The target is the protein component of ribonuclease P from Clostridium botulinum.

Target sequence: MKENKIRKNKEFRHVYRRGKSYSNRLLVLYICKNRCNINRLGVSVSKKVGKSVIRNRVKRLIKESYRLNLDENMKKGYDLVFIARNSSNDRDYKDIESALINLLKKAGIYN

Starting minibinder sequence: ETDEERLRDIIELIEIILDIFRRMVEEFHNGETSKSRKEVRSLMEDLYNGAVYVMRGGHDDDDKEIPLTKDDEKAIRDFKKEFKKILKDLASN

Structure prediction before any mutation:
């Protein structure tokens, strides 16, 4: 579990420095190759998105969408950082999943 | 993680994010992006706010900030000042 997460400042820094970025109205994705043949996920949901209940909900929707697509619909070997944009605060699962899949396709890692 | 390690990691993250912002502004002024000025500003603000959230210990597992030292807080205040300068550069011709 912890080995599949990006949580530390230095881990985020690495993805921002080396990664390519893709965005839509709901999310931003920074993504770079790693050496581990597994995918690692970081999620950032700032206080501008909303209060704690809203931020935790948005975080859950991003994580769930990622988890359901991870094994079958994504190439492996990448560090991914998703940043929630302010407009994600009131979206449902289908909207978040569509936004996440859109970015995976833009990055060329959606199967 | 020591206070010294955290501060170094915060400063290095700030430097990378500011470099990203400076390149975004340069690309906008050079006509190398299809984004409007408003769209570039919005993206930079979202990235800025997201980076500060990470620096304050926001994790995807909980929403609890960690206490930061005076040096950490100074670095974050300086980051905000530099960000505001970059936003001013974006707004100018």
């Amino acid at each position: 579990m912890k080995e599949n997460k990006i949580r530390k400042n230095k881990e985020f820094r690495h993805v921002y420095r080396r990664g390519k970025s893709y965005s839509n109205r709901l999310l931003v994705l920074y993504i770079c190759k790693n050496r581990c043949n597994i995918n690692r996920l970081g999620v950032s949901v700032s206080k501008k998105v909303g209060k704690s209940v809203i931020r935790n909900r948005v975080k859950r929707l991003i994580k769930e969408s990622y988890r359901l697509n991870l094994d079958e619909n994504m190439k492996k070997g990448y560090d991914l950082v998703f940043i929630a944009r302010n407009s994600s605060n009131d979206r449902d699962y289908k909207d978040i999943e569509s936004a996440l899949i859109n970015l995976l396709k833009k990055a060329g890692i959606y199967n | 993680e020591t206070d010294e390690e955290r501060l170094r990691d915060i400063i290095e993250l700030i430097e990378i994010i500011l470099d990203i912002f400076r390149r975004m502004v340069e690309e906008f002024h050079n006509g190398e992006t299809s984004k409007s000025r408003k769209e570039v500003r919005s993206l930079m603000e979202d990235l800025y706010n997201g980076a500060v959230y990470v620096m304050r210990g926001g994790h995807d597992d909980d929403d609890k900030e960690i206490p930061l030292t005076k040096d950490d807080e100074k670095a974050i205040r300086d980051f905000k000042k530099e960000f505001k300068k970059i936003l001013k550069d974006l707004a100018s011709n």

All structures and effects on binding are a model's predictions, presumably reasonable but not measured.

Is the binder's I16V mutant predicted to strengthen or weaken binding to the target?

Prediction: It is expected to strengthen binding, and becomes the running best. On the binder's first helix, Val16 rests against the target's Arg13, Tyr16 and Arg17, just as isoleucine does. The unchanged partners do not explain the gain, though a side chain one carbon smaller may fit more easily among these large residues.

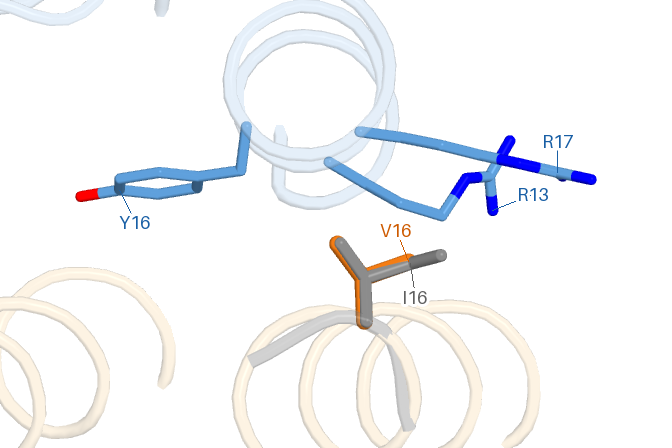
I16V, with the old side chain in gray, the new one in orange, and target Arg13, Tyr16 and Arg17 in blue. The close-ups each come from a single predicted structure, whose polar contacts are dashed; a bond that most other predictions lack is treated as absent in the text.

Would the D60G mutant be a stronger or a weaker candidate in the model?

Prediction: Neither; it seems equivalent, and is not kept. The binder's loop gives up a salt bridge to target Arg7 but retains its backbone hydrogen bond to target Lys59. Binder Asp61 now pairs with that arginine, which may compensate.

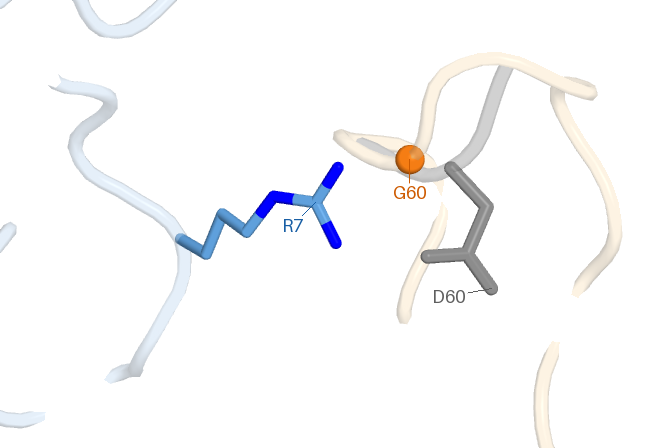
D60G beside target Arg7.

Does I17Y leave predicted binding unchanged?

Prediction: No, computed binding falls sharply. In the first helix, binder Ile17 touches target Tyr16; tyrosine also reaches target Tyr30 and hydrogen-bonds to it. However, the binder shifts, and its Glu12 loses a salt bridge to target Arg13. The ring may be too bulky for the original arrangement.

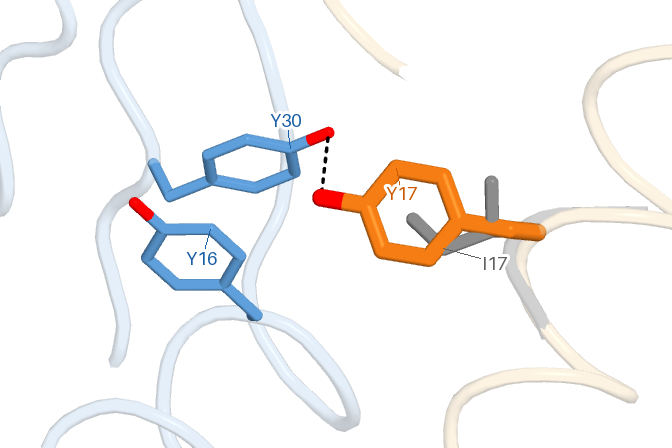
I17Y with target Tyr16 and Tyr30, the old binder laid onto the new pose.

Following D19P, how does the binder's predicted binding compare with the running best?

Prediction: It is modelled to bind worse. Neither residue at binder position 19 keeps a lasting contact with the target. Proline lacks the backbone hydrogen that a helix relies on, so it probably disturbs the first helix and harms the interface indirectly.

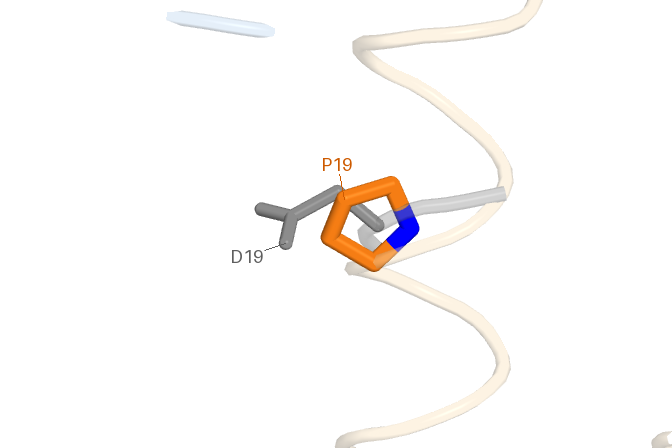
D19P, with no target residue near enough to be drawn.

For the mutant carrying H59A and D63G, in which direction, if any, does predicted binding move?

Prediction: Slightly upward, and both loop mutations join the running best. Binder His59 hydrogen-bonds to the backbone of target Arg7; alanine forgoes that bond and nestles against target Arg7 and Phe12. Binder Gly63 drops the aspartate's salt bridges to target Arg55 and Lys59. A methyl group may suit the phenylalanine ring, but neither mutation can be credited alone.

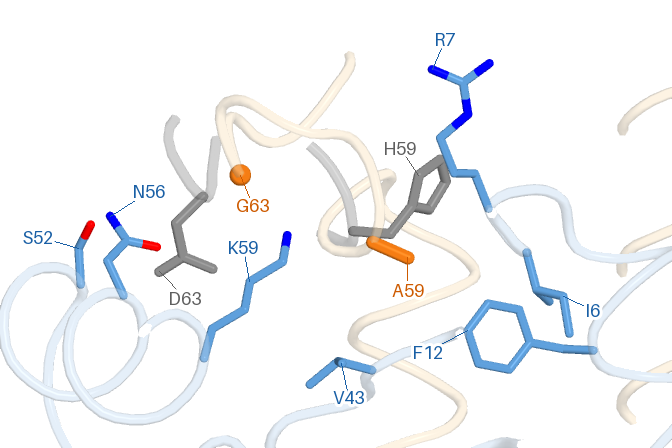
H59A and D63G among target residues including Arg7, Phe12, Asn56 and Lys59.

Are D9N and L47I together predicted to strengthen or weaken binding?

Prediction: Neither; predicted binding stays about the same, and the running best stands. Binder position 9, in the first helix, only grazes target Asn9 and Lys10 either way. In the second helix, Ile47 keeps leucine's contact with target Ile83 but loses target Tyr30. A hydrophobic residue of similar size seems tolerated.

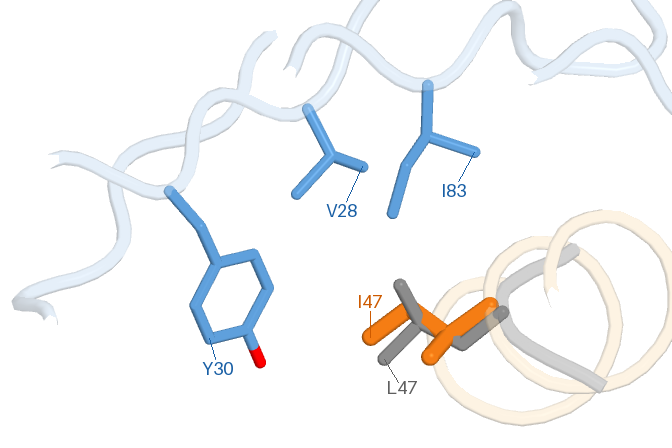
L47I with target Val28, Tyr30 and Ile83.

Would the mutant with S42D and A59Y be a stronger or a weaker predicted binder?

Prediction: Slightly weaker, it seems. Binder position 42, in the second helix, only brushes target Arg85, even with a negative charge. Binder Tyr59 gains hydrogen bonds involving backbone atoms with target Arg7 and Lys59, but loses alanine's contact with target Phe12. The new bonds may not repay the lost nonpolar contact.

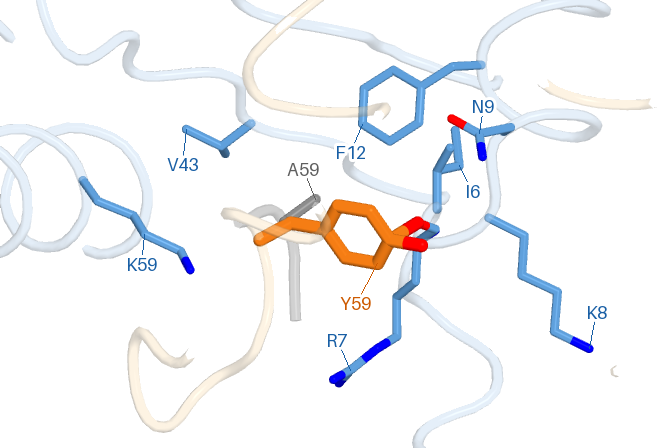
A59Y with target residues including Arg7, Phe12 and Lys59.

Do I17M and D60R leave computed binding unchanged?

Prediction: Yes, essentially, and the pair is not adopted. Binder Met17 leans on target Tyr16 as isoleucine does, so a flexible hydrophobic chain appears acceptable. In the loop, Arg60 loses the backbone hydrogen bond to target Lys59 and hardly meets target Arg7, which may be why its positive charge does no evident harm.

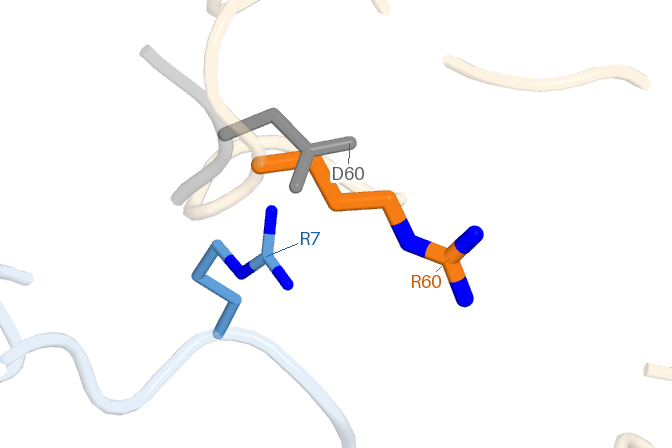
D60R beside target Arg7.

Following L43Y, how does modelled binding compare with the running best?

Prediction: The mutant is expected to bind comparably, so leucine stays. On the second helix, binder Leu43 touches target Val28. Tyrosine keeps that contact, reaches target Ser23, and hydrogen-bonds to target Ser21 and Tyr30. Such bonds may merely replace ones these groups would make with water.

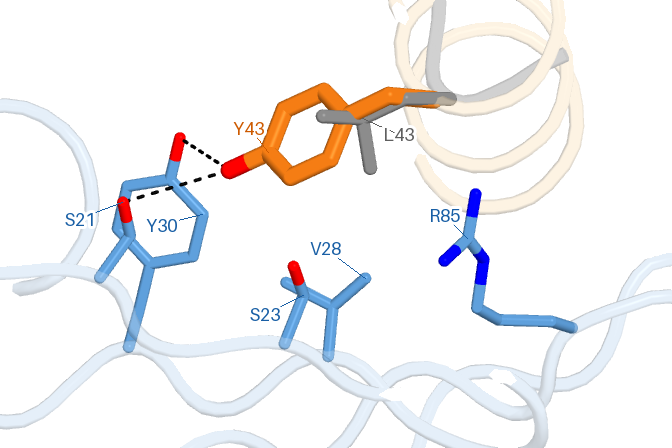
L43Y with target Ser21, Ser23, Val28, Tyr30 and Arg85.

For A59Y alone, what is the direction of any predicted change in binding?

Prediction: Downward; computed binding deteriorates. The tyrosine keeps alanine's partners, target Arg7 and Phe12, and adds target Lys8. Elsewhere, binder Leu13, Leu47 and Asn49 lose touch with target Phe12, Ile83 and Ser46, respectively. Accommodating a large ring in the loop may loosen the fit of the helices.

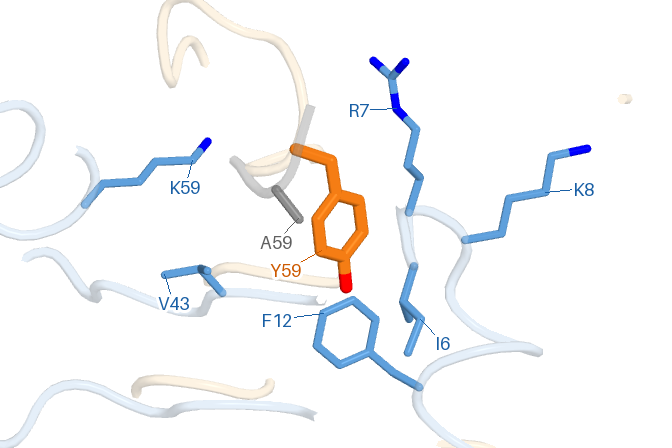
A59Y with target residues including Arg7, Lys8 and Phe12.

Is the mutant with L47W and D61Q predicted to strengthen or weaken binding?

Prediction: It is expected to weaken binding greatly. Binder Trp47 leaves target Ile83, meets target Ser21 and Val28, and hydrogen-bonds to target Tyr30. In the loop, Gln61 trades salt bridges with target Lys5 and Lys63 for a backbone hydrogen bond with target Arg7. The whole binder moves; added bulk, lost charge or both could be responsible.

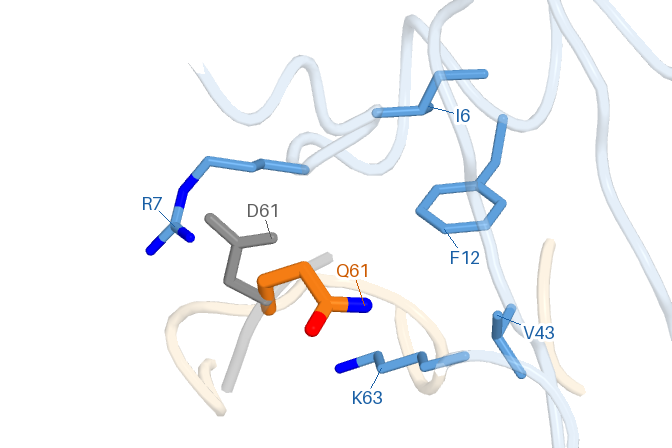
D61Q with target residues including Arg7 and Lys63, the old binder laid onto the new pose.

Would V16I with Y53G make a stronger or a weaker candidate in the model?

Prediction: Much weaker, it seems. Binder position 16 returns to the less favored isoleucine with the same partners. In the second helix, Tyr53 lies against target Ser44 and Val45, whereas glycine holds on to nothing. Losing that ring and putting a flexible residue in a helix probably add to the cost of the reversal.

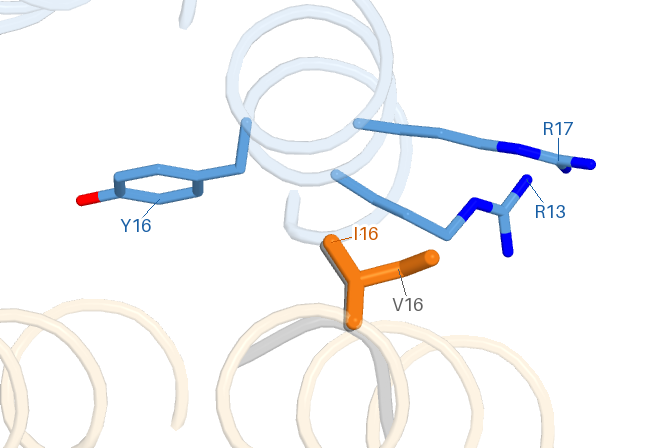
V16I with target Arg13, Tyr16 and Arg17.

Does combining L43Y with A59Y leave predicted binding unchanged?

Prediction: No, modelled binding drops steeply. Binder Tyr43 again adds contact with target Ser23 and a hydrogen bond to target Tyr30, while binder Tyr59 loses alanine's contact with target Phe12. Singly, the first mutation is neutral and the second plainly unfavorable, so two large rings may be harder to accommodate than either alone.

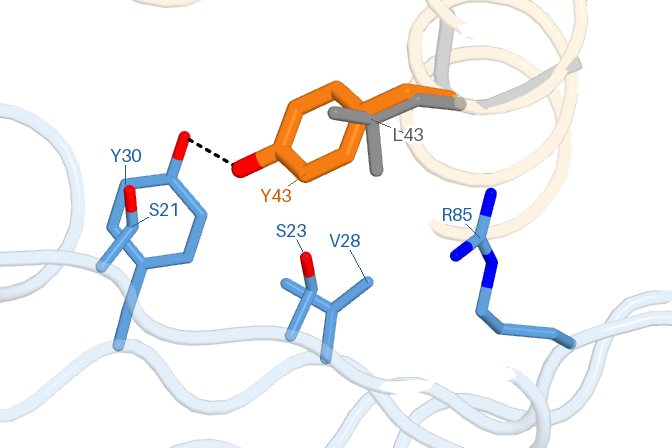
L43Y amid target Ser21, Ser23, Val28, Tyr30 and Arg85.

Following I17M and D60G, how does predicted binding compare with the running best?

Prediction: The mutant is computed to bind slightly better, and both mutations are carried forward. Binder Met17 stays against target Tyr16, while binder Gly60 loses the backbone hydrogen bond to target Lys59 and only skims target Arg7. Binder Leu47 gains target Val28, but it does so in poorer mutants too, so the contacts leave this small gain unexplained.

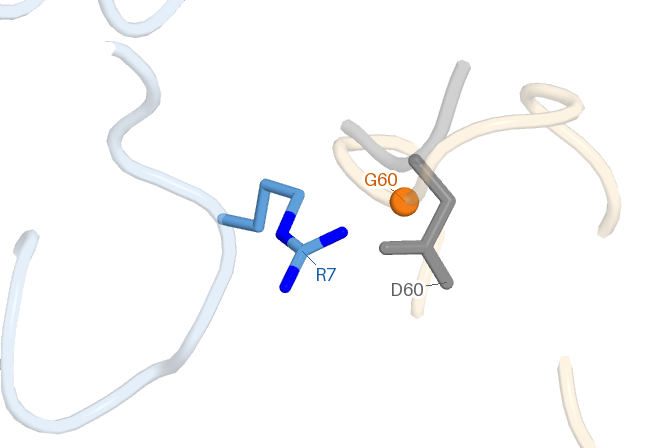
D60G next to target Arg7.

For the I20M mutant, which way, if at all, does computed binding move?

Prediction: Downward; it is expected to bind less well. In the first helix, binder Met20 meets the same target rings as isoleucine, Tyr16 and Tyr30, while binder Leu47 loses target Val28. The branched, more rigid isoleucine may fill the space beside those rings more snugly.

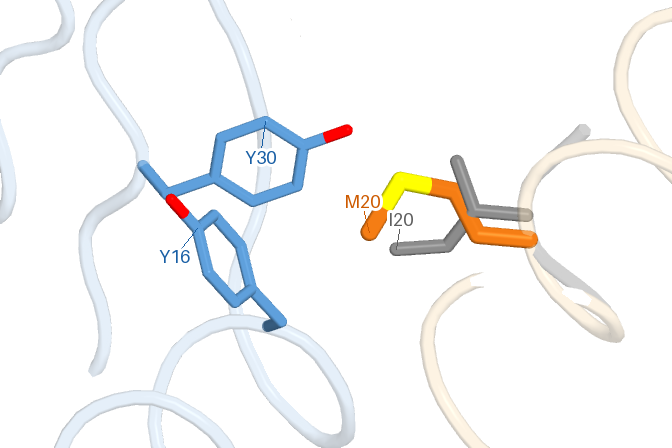
I20M with target Tyr16 and Tyr30.

Are Y48F and D78E together predicted to strengthen or weaken binding?

Prediction: They are expected to weaken it. Binder positions 48 and 78, in the second and third helices, have no persistent target partner before or after. Yet the binder repositions, and its Glu12 loses the salt bridge to target Arg13. These conservative mutations may alter how the binder's own helices sit together.

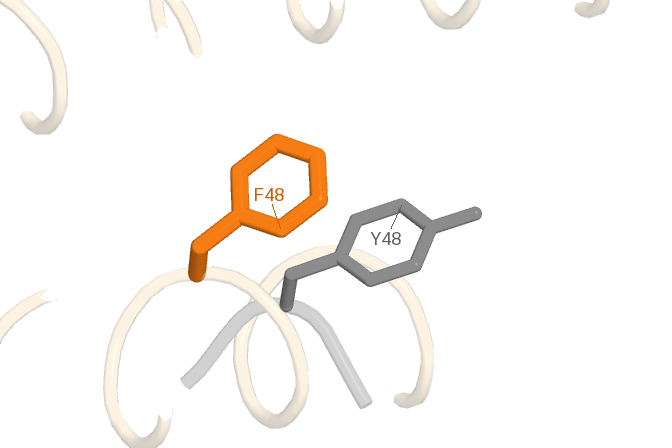
Y48F, with no target residue close enough to appear.

Would the mutant with E12D and D61E be a stronger or a weaker predicted binder?

Prediction: Neither; it seems equivalent, and the running best is retained. The shorter binder Asp12 still touches target Arg13 but loses the salt bridge. Binder Glu61 keeps a salt bridge to target Arg7 and gives up the one to target Lys5. With both negative charges preserved, the exact pairings may matter little.

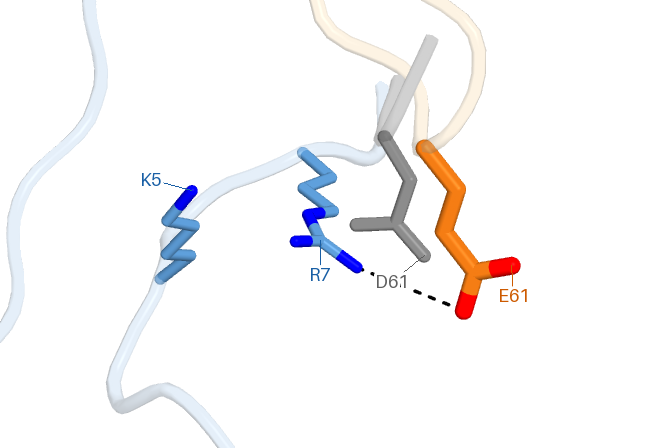
D61E with target Lys5 and Arg7.

Do I20H and A59Q leave modelled binding unchanged?

Prediction: No, predicted binding goes far down. Binder His20 loses isoleucine's close fit against target Tyr16 and Tyr30, only grazing the latter and target Ser21. Binder Gln59 keeps target Phe12 but leaves target Arg7 and hydrogen-bonds to target Ser44. The binder settles differently, perhaps because two nonpolar contact points have become polar, though their effects cannot be separated.

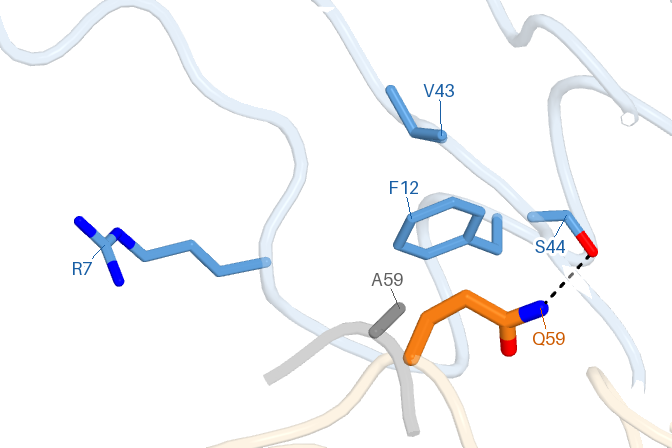
A59Q with target Arg7, Phe12, Val43 and Ser44.

Following V54I and A59H, how does computed binding compare with the running best?

Prediction: The mutant is expected to bind worse. In the second helix, binder Ile54 keeps valine's contact with target Phe12 but exchanges target Asn9 for Tyr16 and Ser44. Binder His59 regains its hydrogen bond to the backbone of target Arg7, while binder Ser42 loses one to target Arg85. Enlarging two residues beside the same phenylalanine may crowd it.

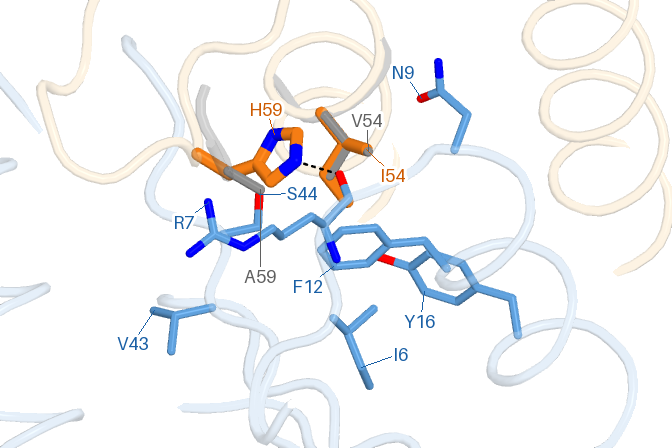
V54I and A59H with target residues including Arg7, Asn9, Phe12, Tyr16 and Ser44.

The best design overall carries I16V, I17M, H59A, D60G and D63G. It is predicted to bind far better than the start, with a confidently modelled interface.

Final sequence: ETDEERLRDIIELIEVMLDIFRRMVEEFHNGETSKSRKEVRSLMEDLYNGAVYVMRGGAGDDGKEIPLTKDDEKAIRDFKKEFKKILKDLASN

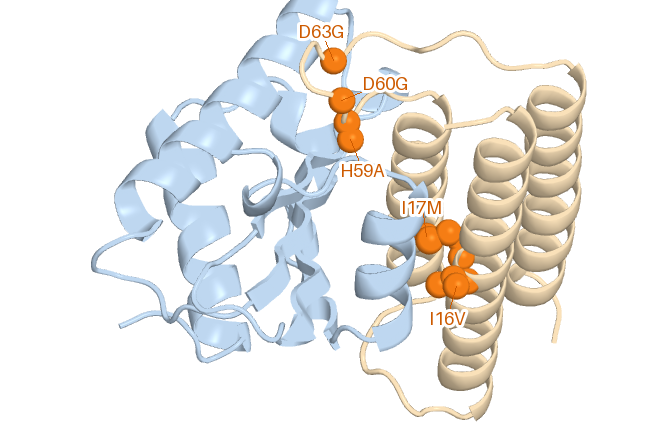
The final complex, with the target in pale blue, the binder in pale orange, and side chains that differ from the start as orange spheres.

Against this target, the predictions favor a binder with modestly sized hydrophobic side chains on two helices. On the first, Leu13, Val16, Met17 and Ile20 gather around target Tyr16. Valine is preferred to isoleucine at binder position 16, methionine or isoleucine serves at 17, and isoleucine does best at 20. On the second, Leu47 meets target Val28, Tyr30 and Ile83, Tyr53 covers target Ser44 through Ser46, and Val54 touches target Phe12, as does the small Ala59 in the binder's loop.

Around this core, the binder's acidic Glu12, Asp46, Asp61 and Glu65 pair with the target's arginines and lysines, whereas the acids at binder positions 60 and 63 appear dispensable. The predictions disfavor tyrosine at binder positions 17 and 59 and proline at 19. Mutants containing Trp47, His20 or Gly53 also fare badly, though each has a second mutation, and even mild changes away from the interface can carry a cost. Overall, the predictions favor preserving the compact fit over adding hydrogen bonds with larger side chains.